# Antibody variants against the UPF0342 protein HMPREF9708_00209

The target is the UPF0342 protein HMPREF9708_00209 from Aerococcaceae: MTNINIYDTAHQLERDLRQLPAFQNLKEALEAIQQDAEAKELYEAFQQATQKLQFSQEEPSEKMMEDLQALYGKVTENPILKKLMENEQQLSLMMEEINQIIAKPLQEIYQMPSN

The starting antibody Fv, with VH and VL each numbered sequentially, is: VH: QVQLVQSGAEVKKPGASVKVSCKASGYTFTKYVINWMRQAPGQGLEWMGWIDPKDGGTTYADKFQGRVTFTLDTSISTAYMELSRLRSDDTAVYYCARGHPLLLPPKYWGQGTLVTVSS VL: DVVMTQSPLSLPVTLGQPASISCRSSQSLVDSLGLIFLHWYLQKPGQSPQLLIYLGSIRASGVPDRFSGSGSGTDFTLKISRVEAEDVGVYYCMQNLLLPWTFGQGTKLEIK

Modelled complex:
Amino acid sequence: MTNINIYDTAHQLERDLRQLPAFQNLKEALEAIQQDAEAKELYEAFQQATQKLQFSQEEPSEKMMEDLQALYGKVTENPILKKLMENEQQLSLMMEEINQIIAKPLQEIYQMPSN
Amino acid sequence: QVQLVQSGAEVKKPGASVKVSCKASGYTFTKYVINWMRQAPGQGLEWMGWIDPKDGGTTYADKFQGRVTFTLDTSISTAYMELSRLRSDDTAVYYCARGHPLLLPPKYWGQGTLVTVSS
Amino acid sequence: DVVMTQSPLSLPVTLGQPASISCRSSQSLVDSLGLIFLHWYLQKPGQSPQLLIYLGSIRASGVPDRFSGSGSGTDFTLKISRVEAEDVGVYYCMQNLLLPWTFGQGTKLEIK
């Protein structure tokens, strides 16, 4: 009988993630936003707008689309928010790779025979 | 109501140029970019680039850089796509579509213009 | 360029049955703010492409609620809960996060 505890392995992965430079860089970027009133206001406004959009069943009005487009432009051009976006993208790519590694054994079972 | 009406089908020989027009109506022409896409017979869609009527700025997909030119006549709300040094593999339906440079995909498309390149 | 890979490329479906179309991108289509730059078009026979779903899951105006989009990262799915005769055509996924904008190869949905 193997003495494998998969939850011990999962907790080790959690501890390793907390130690990564990518994780630390994301934390620092989020802190920088909290220390800059303009960046914080833009970030919160954008989050509110995207939440409203995500819960909508229908396309927003032309005016709302123009406003969202303009707000997105401001967010992507703000130096502090741009740095956040870069750090989040790095971590997101890493997390996707980890998820694919974890999922691979089960995917191989359901894809047999593969083509 | 937003409408994009394209010029009619063209038949060209290899080495020639073609210029497709796209007349926009039902909106403020300068508020949106005009995208150009193409679709070879039985094939998928390919983005060629866009032109912004606000300032005439263009973005071309690298594959078409040097052969494609986008222009405008804002007085008649019309965009143009010119493709030069045509090859047989340029045979496709060419579409214009109103869109945004960021975030949102093109929603309103022209009816398409078939360009046939054959010797 | 971001490569968009659809499966299946041909999808025969019995009327009234569900259908599912997969799209996979070679790079993440989710930006750091959580927006999903993956969109779905339907091109009915002889017509221009019509926007169905944008930003991963938002139905365009007039699109029936039997159409839904889901997914994140690099894996995305368009689902049709009950296929109707009017759903026949070629479905394309498309990304606009990175230039050049790229489309999937298309999935031809047919009624068997």

All structures and binding outcomes described here are computed predictions, not measurements.

## The region around target residues 53 to 69

The first round makes the replacement VH Y108F in CDR-H3, and the variant ranks about level with the starting design, which remains the baseline. Either ring only grazes target E62, so the hydroxyl appears to contribute little.

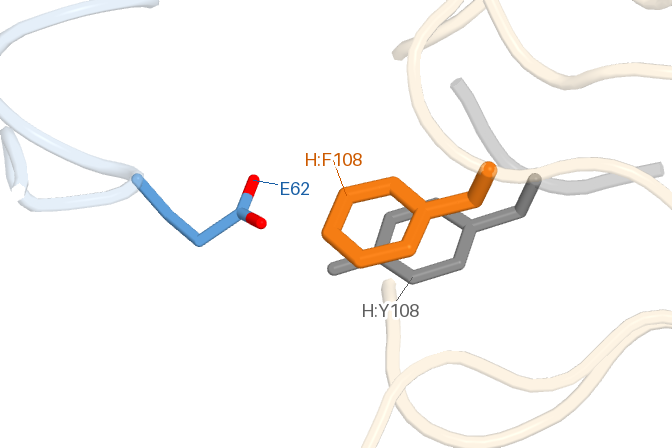
VH Y108F beside target E62, with the old side chain in gray, the new one in orange and target residues in blue. Dashes in these pictures mark polar contacts in a single prediction; some don't hold up in repeat predictions, and the text doesn't count them.

VL I58Y, in CDR-L2, is predicted to improve binding and becomes the baseline. Isoleucine rests against target L53, whereas tyrosine also reaches target P60, and aromatic rings often pack well against proline. Elsewhere, VH Y32 meets target E66 and VH H100 gains hydrogen bonds to target E66 and Q69, while VL L35 loses target T50.

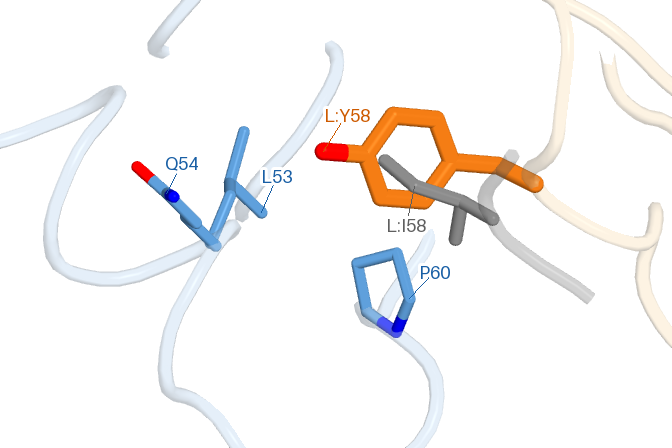
VL I58Y with target L53, Q54 and P60.

The next round combines VH R98K with VL Y58W and ranks worse. The arginine lightly brushes target E66, while the lysine has no lasting partner. Tryptophan keeps target L53 but trades P60 for M65 and L68, and the hydrogen bond from VH H100 to target Q69 disappears. The loss cannot be assigned to either replacement alone, and neither is kept.

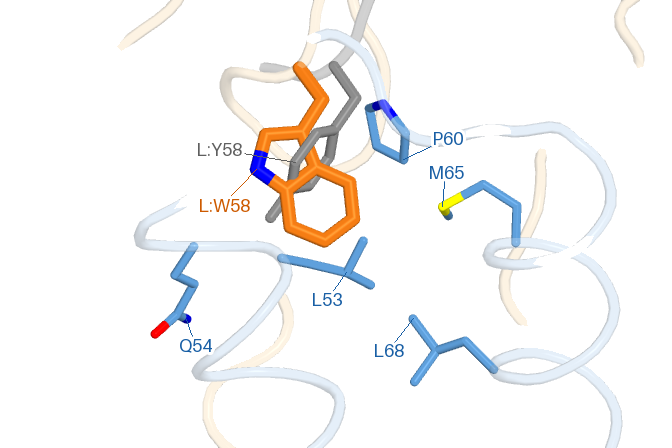
VL Y58W with target L53, Q54, P60, M65 and L68.

VH Y32E, in CDR-H1, is predicted to destabilize the complex. A ring lying against target E66 gives way to a carboxylate close to that same acidic residue, so repulsion is the likely cause. Hydrogen bonds from VH H100 to target E66 and from VL S32 to target E88 are also lost, and the tyrosine stays.

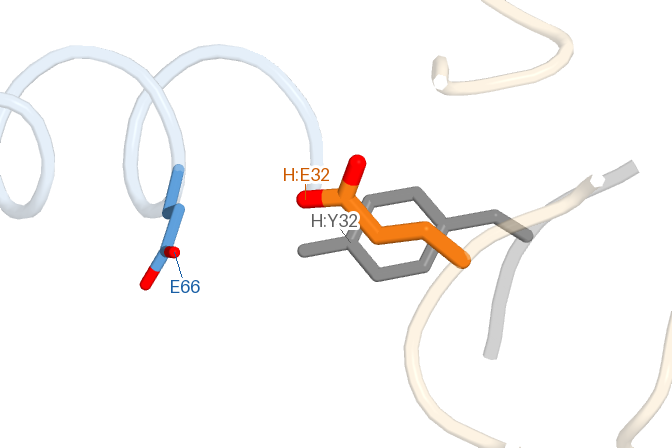
VH Y32E beside target E66.

## CDR-L1 and CDR-H3 on the target helices

With VL S32H, the design ranks far below the baseline. Serine fits against target M85 and E88 and hydrogen-bonds to the latter. The histidine variant cannot be placed reliably on the target, so its contacts are unknown, although a ring may simply be too bulky here. Serine is retained.

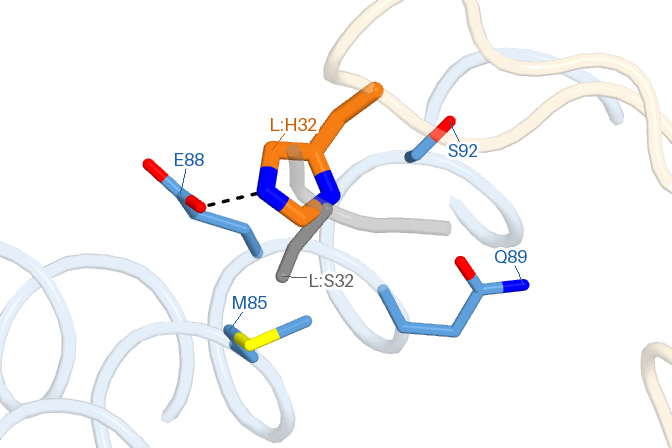
VL S32H with target M85, E88, Q89 and S92.

VH L103W brings a large predicted loss and is discarded. The leucine lies against target L68, Q69 and Y72, on one face of a helix. No dependable binding geometry emerges for tryptophan, and it is only an inference that the indole overfills this space.

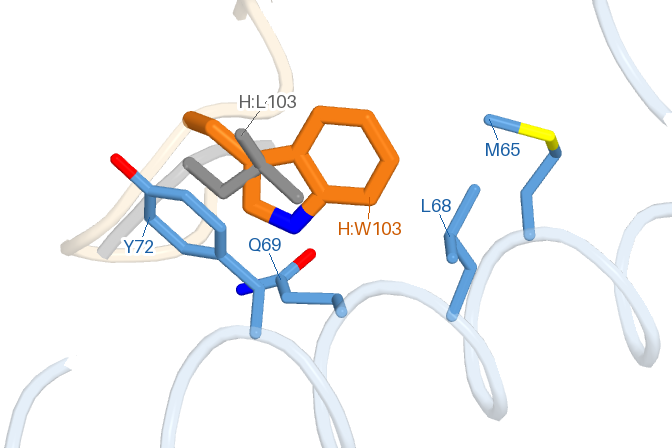
VH L103W with target M65, L68, Q69 and Y72.

VL L33F is predicted to stabilize the complex and joins VL I58Y in the baseline. Phenylalanine keeps the leucine's contacts with target Y43, F46 and M85, gives up Y72, and adds Q47 and V75. A larger aromatic side chain plausibly fills this mostly hydrophobic site more completely. In addition, VH L102 now touches target T76, and VL L35 regains target T50.

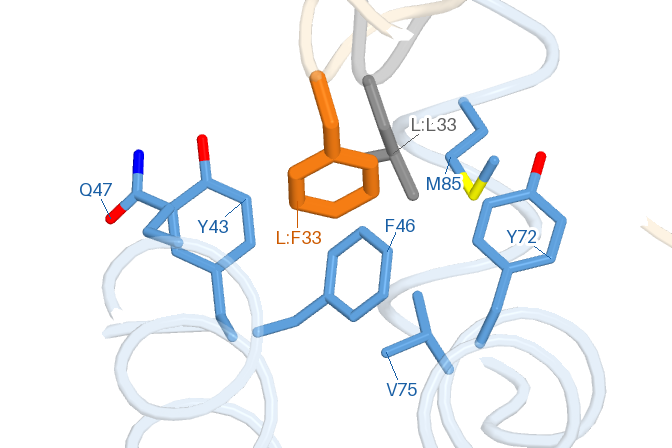
VL L33F with target Y43, F46, Q47, Y72, V75 and M85.

In the same loop, VL L35V ranks lower. Leucine spans target F46, T50 and Y72, whereas valine reaches only F46, which suggests that it is too short. New hydrogen bonds from VH Y32 to target E66 and from the VH L104 backbone to target Q69 evidently do not compensate, and VH H100 loses its bond to that glutamine. The baseline keeps leucine.

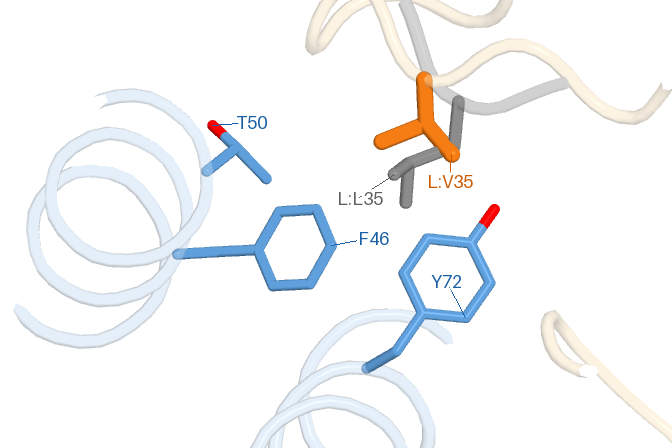
VL L35V with target F46, T50 and Y72.

## The surface around target M65, Q69 and Y72

VH P101K leaves the ranking essentially unchanged and is not carried forward. Proline only skims target Q69, and lysine makes no persistent contact, although VH L104 picks up target E66. This side chain seems to matter little to the interface.

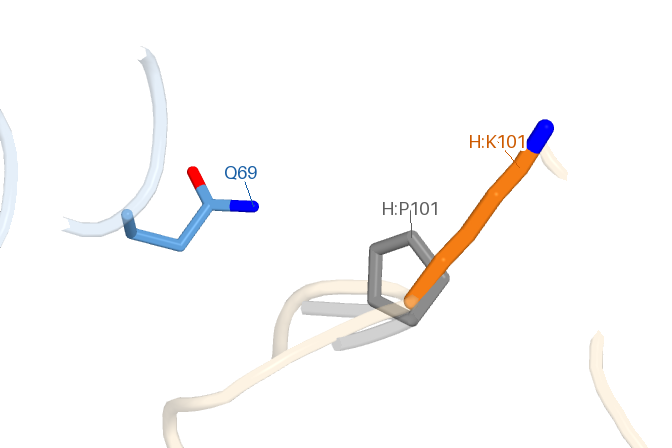
VH P101K beside target Q69.

A round pairing VH L103S with the framework replacement VL Y54M is predicted to impair binding severely. In the baseline, the leucine covers target L68, Q69 and Y72, and the tyrosine meets target M65. The variant yields no trustworthy complex and is dropped. Loss of the leucine's hydrophobic surface is a reasonable explanation, but this round does not separate the two changes.

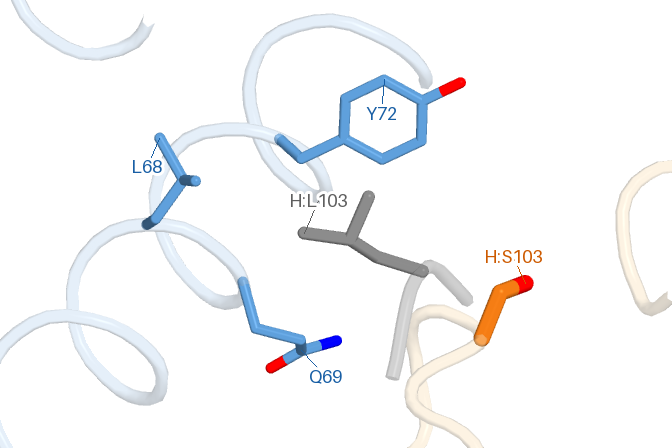
VH L103S, laid onto the earlier design's pose, with target L68, Q69 and Y72.

VH L104N ranks worse than the baseline. Asparagine exchanges the leucine's packing against target M65 and Q69 for a hydrogen bond to Q69. Salt bridges appear from VH K31 to target E66 and from VH R98 to target E62, and VH Y32 replaces VH H100 in hydrogen-bonding to target E66. Meanwhile, VH L102 loses target T76 and VL L35 loses target Y72. The added polar contacts apparently count for less than the lost packing, and leucine stays.

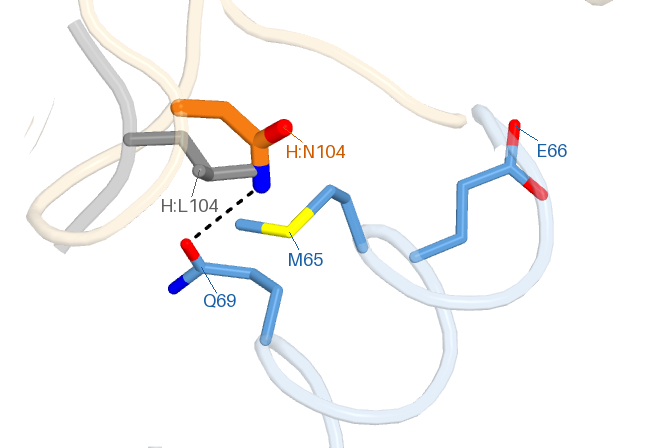
VH L104N with target M65, E66 and Q69.

For VL D31F, the result is a predicted loss. Aspartate hydrogen-bonds to target Y72, while phenylalanine lies against target M85, E88 and Q89. The ring may displace its neighbors, since VL S32 stops packing against target E88, and VL F33 loses target M85 while gaining T50. VH K107 gains a salt bridge to target E62, and a hydrogen bond to target Q69 passes from VH H100 to the VH L104 backbone. Aspartate is kept.

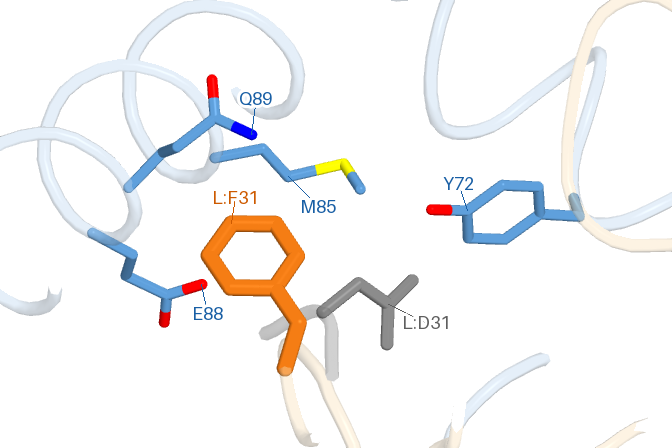
VL D31F with target Y72, M85, E88 and Q89.

VH L103I is predicted to destabilize the complex and is set aside. Isoleucine touches target L68, Q69 and Y72 just as leucine does, and adds a backbone hydrogen bond to Q69, so its own contacts do not explain the result. Branching nearer the backbone may shift the loop: VH H100 loses its hydrogen bonds to target E66 and Q69, and VH L102 leaves target T76.

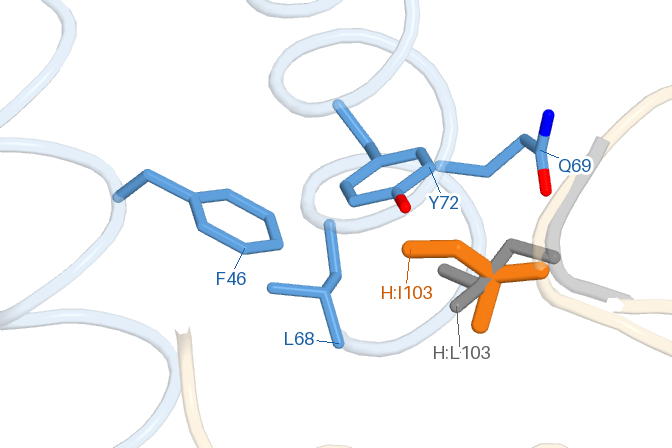
VH L103I with target F46, L68, Q69 and Y72.

VL Y54L ranks on a par with the baseline, which keeps its tyrosine. Both side chains rest on target M65, suggesting that nonpolar contact suffices without a ring. VH H100 and L104 gain packing against target E66, and VH K107 forms a salt bridge with target E62, with no clear net benefit.

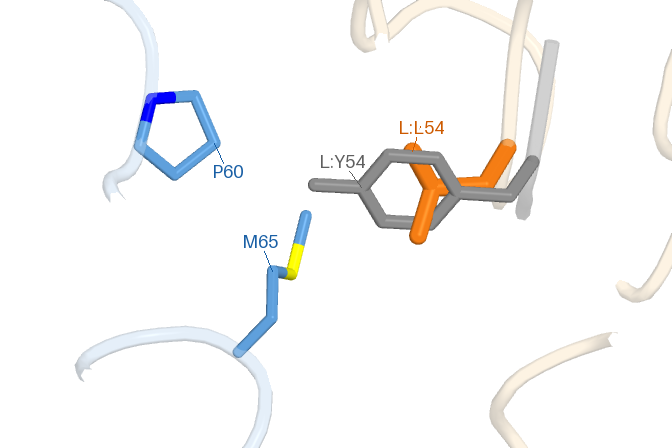
VL Y54L with target P60 and M65.

Together, VH L102G and VL S32T give a predicted gain, and both enter the baseline. Glycine preserves the backbone hydrogen bond to target Q69 but gives up the leucine's contacts with target Y72 and T76. Threonine, like serine, touches and hydrogen-bonds to target E88. New backbone hydrogen bonds link VH L104 to target Q69 and VL G34 to target Q54, while VH Y32 leaves target E66 and VH H100 loses its bonds to target E66 and Q69. Glycine may let CDR-H3 settle differently, or threonine may steady CDR-L1, but neither is tested alone.

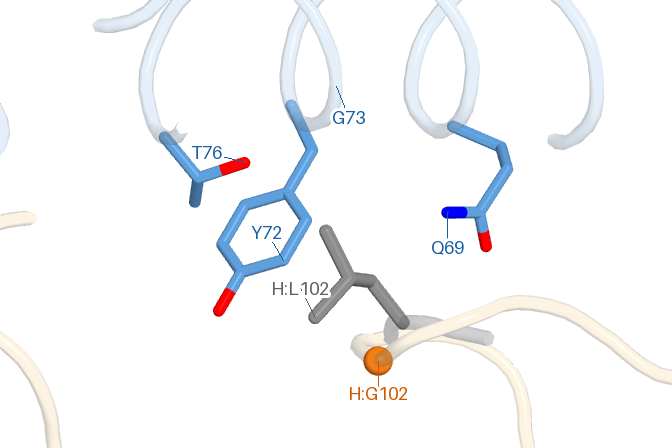
VH L102G with target Q69, Y72, G73 and T76.

## The interface as a whole

The best design overall carries VH L102G and VL S32T, L33F and I58Y. It ranks far higher than the start, and its interface is predicted with moderate confidence.

Its sequence is: VH: QVQLVQSGAEVKKPGASVKVSCKASGYTFTKYVINWMRQAPGQGLEWMGWIDPKDGGTTYADKFQGRVTFTLDTSISTAYMELSRLRSDDTAVYYCARGHPGLLPPKYWGQGTLVTVSS VL: DVVMTQSPLSLPVTLGQPASISCRSSQSLVDTFGLIFLHWYLQKPGQSPQLLIYLGSYRASGVPDRFSGSGSGTDFTLKISRVEAEDVGVYYCMQNLLLPWTFGQGTKLEIK

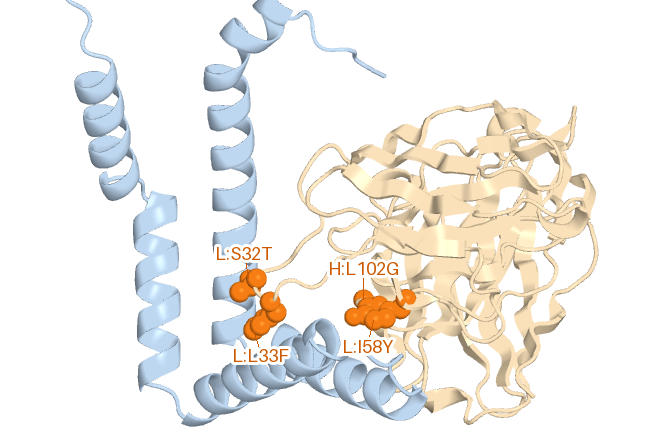
The final complex, with the target in pale blue, the binder in pale orange and side chains that differ from the start as orange spheres.

The predictions favor a binder that lays well-fitted hydrophobic side chains along the target's helices. In CDR-L1, this means phenylalanine at VL 33 against target Y43 and F46, and the reach of leucine at VL 35 toward target F46 and T50. In CDR-H3, it means leucine at VH 103 against target L68, Q69 and Y72, and at VH 104 against target M65. Tyrosine is preferred at VL 58, where it spans target L53 and P60 and, in the final model, hydrogen-bonds to the backbone of L53.

Around this core, the predictions favor small polar residues: aspartate at VL 31, and serine or threonine at VL 32 facing target E88. The CDR-H3 backbone bonds to target Q69, for which glycine at VH 102 suffices, at least alongside VL T32. VL 54 accepts tyrosine or leucine, and VH 101 and 108 tolerate the replacements tried.

The predictions disfavor a negative charge at VH 32 beside target E66, bulky rings at VL 31 or 32, a shorter side chain at VL 35, and a change of size or branching at VH 103. They also disfavor trading hydrophobic packing at VH 104 for a polar contact, even when new salt bridges appear nearby.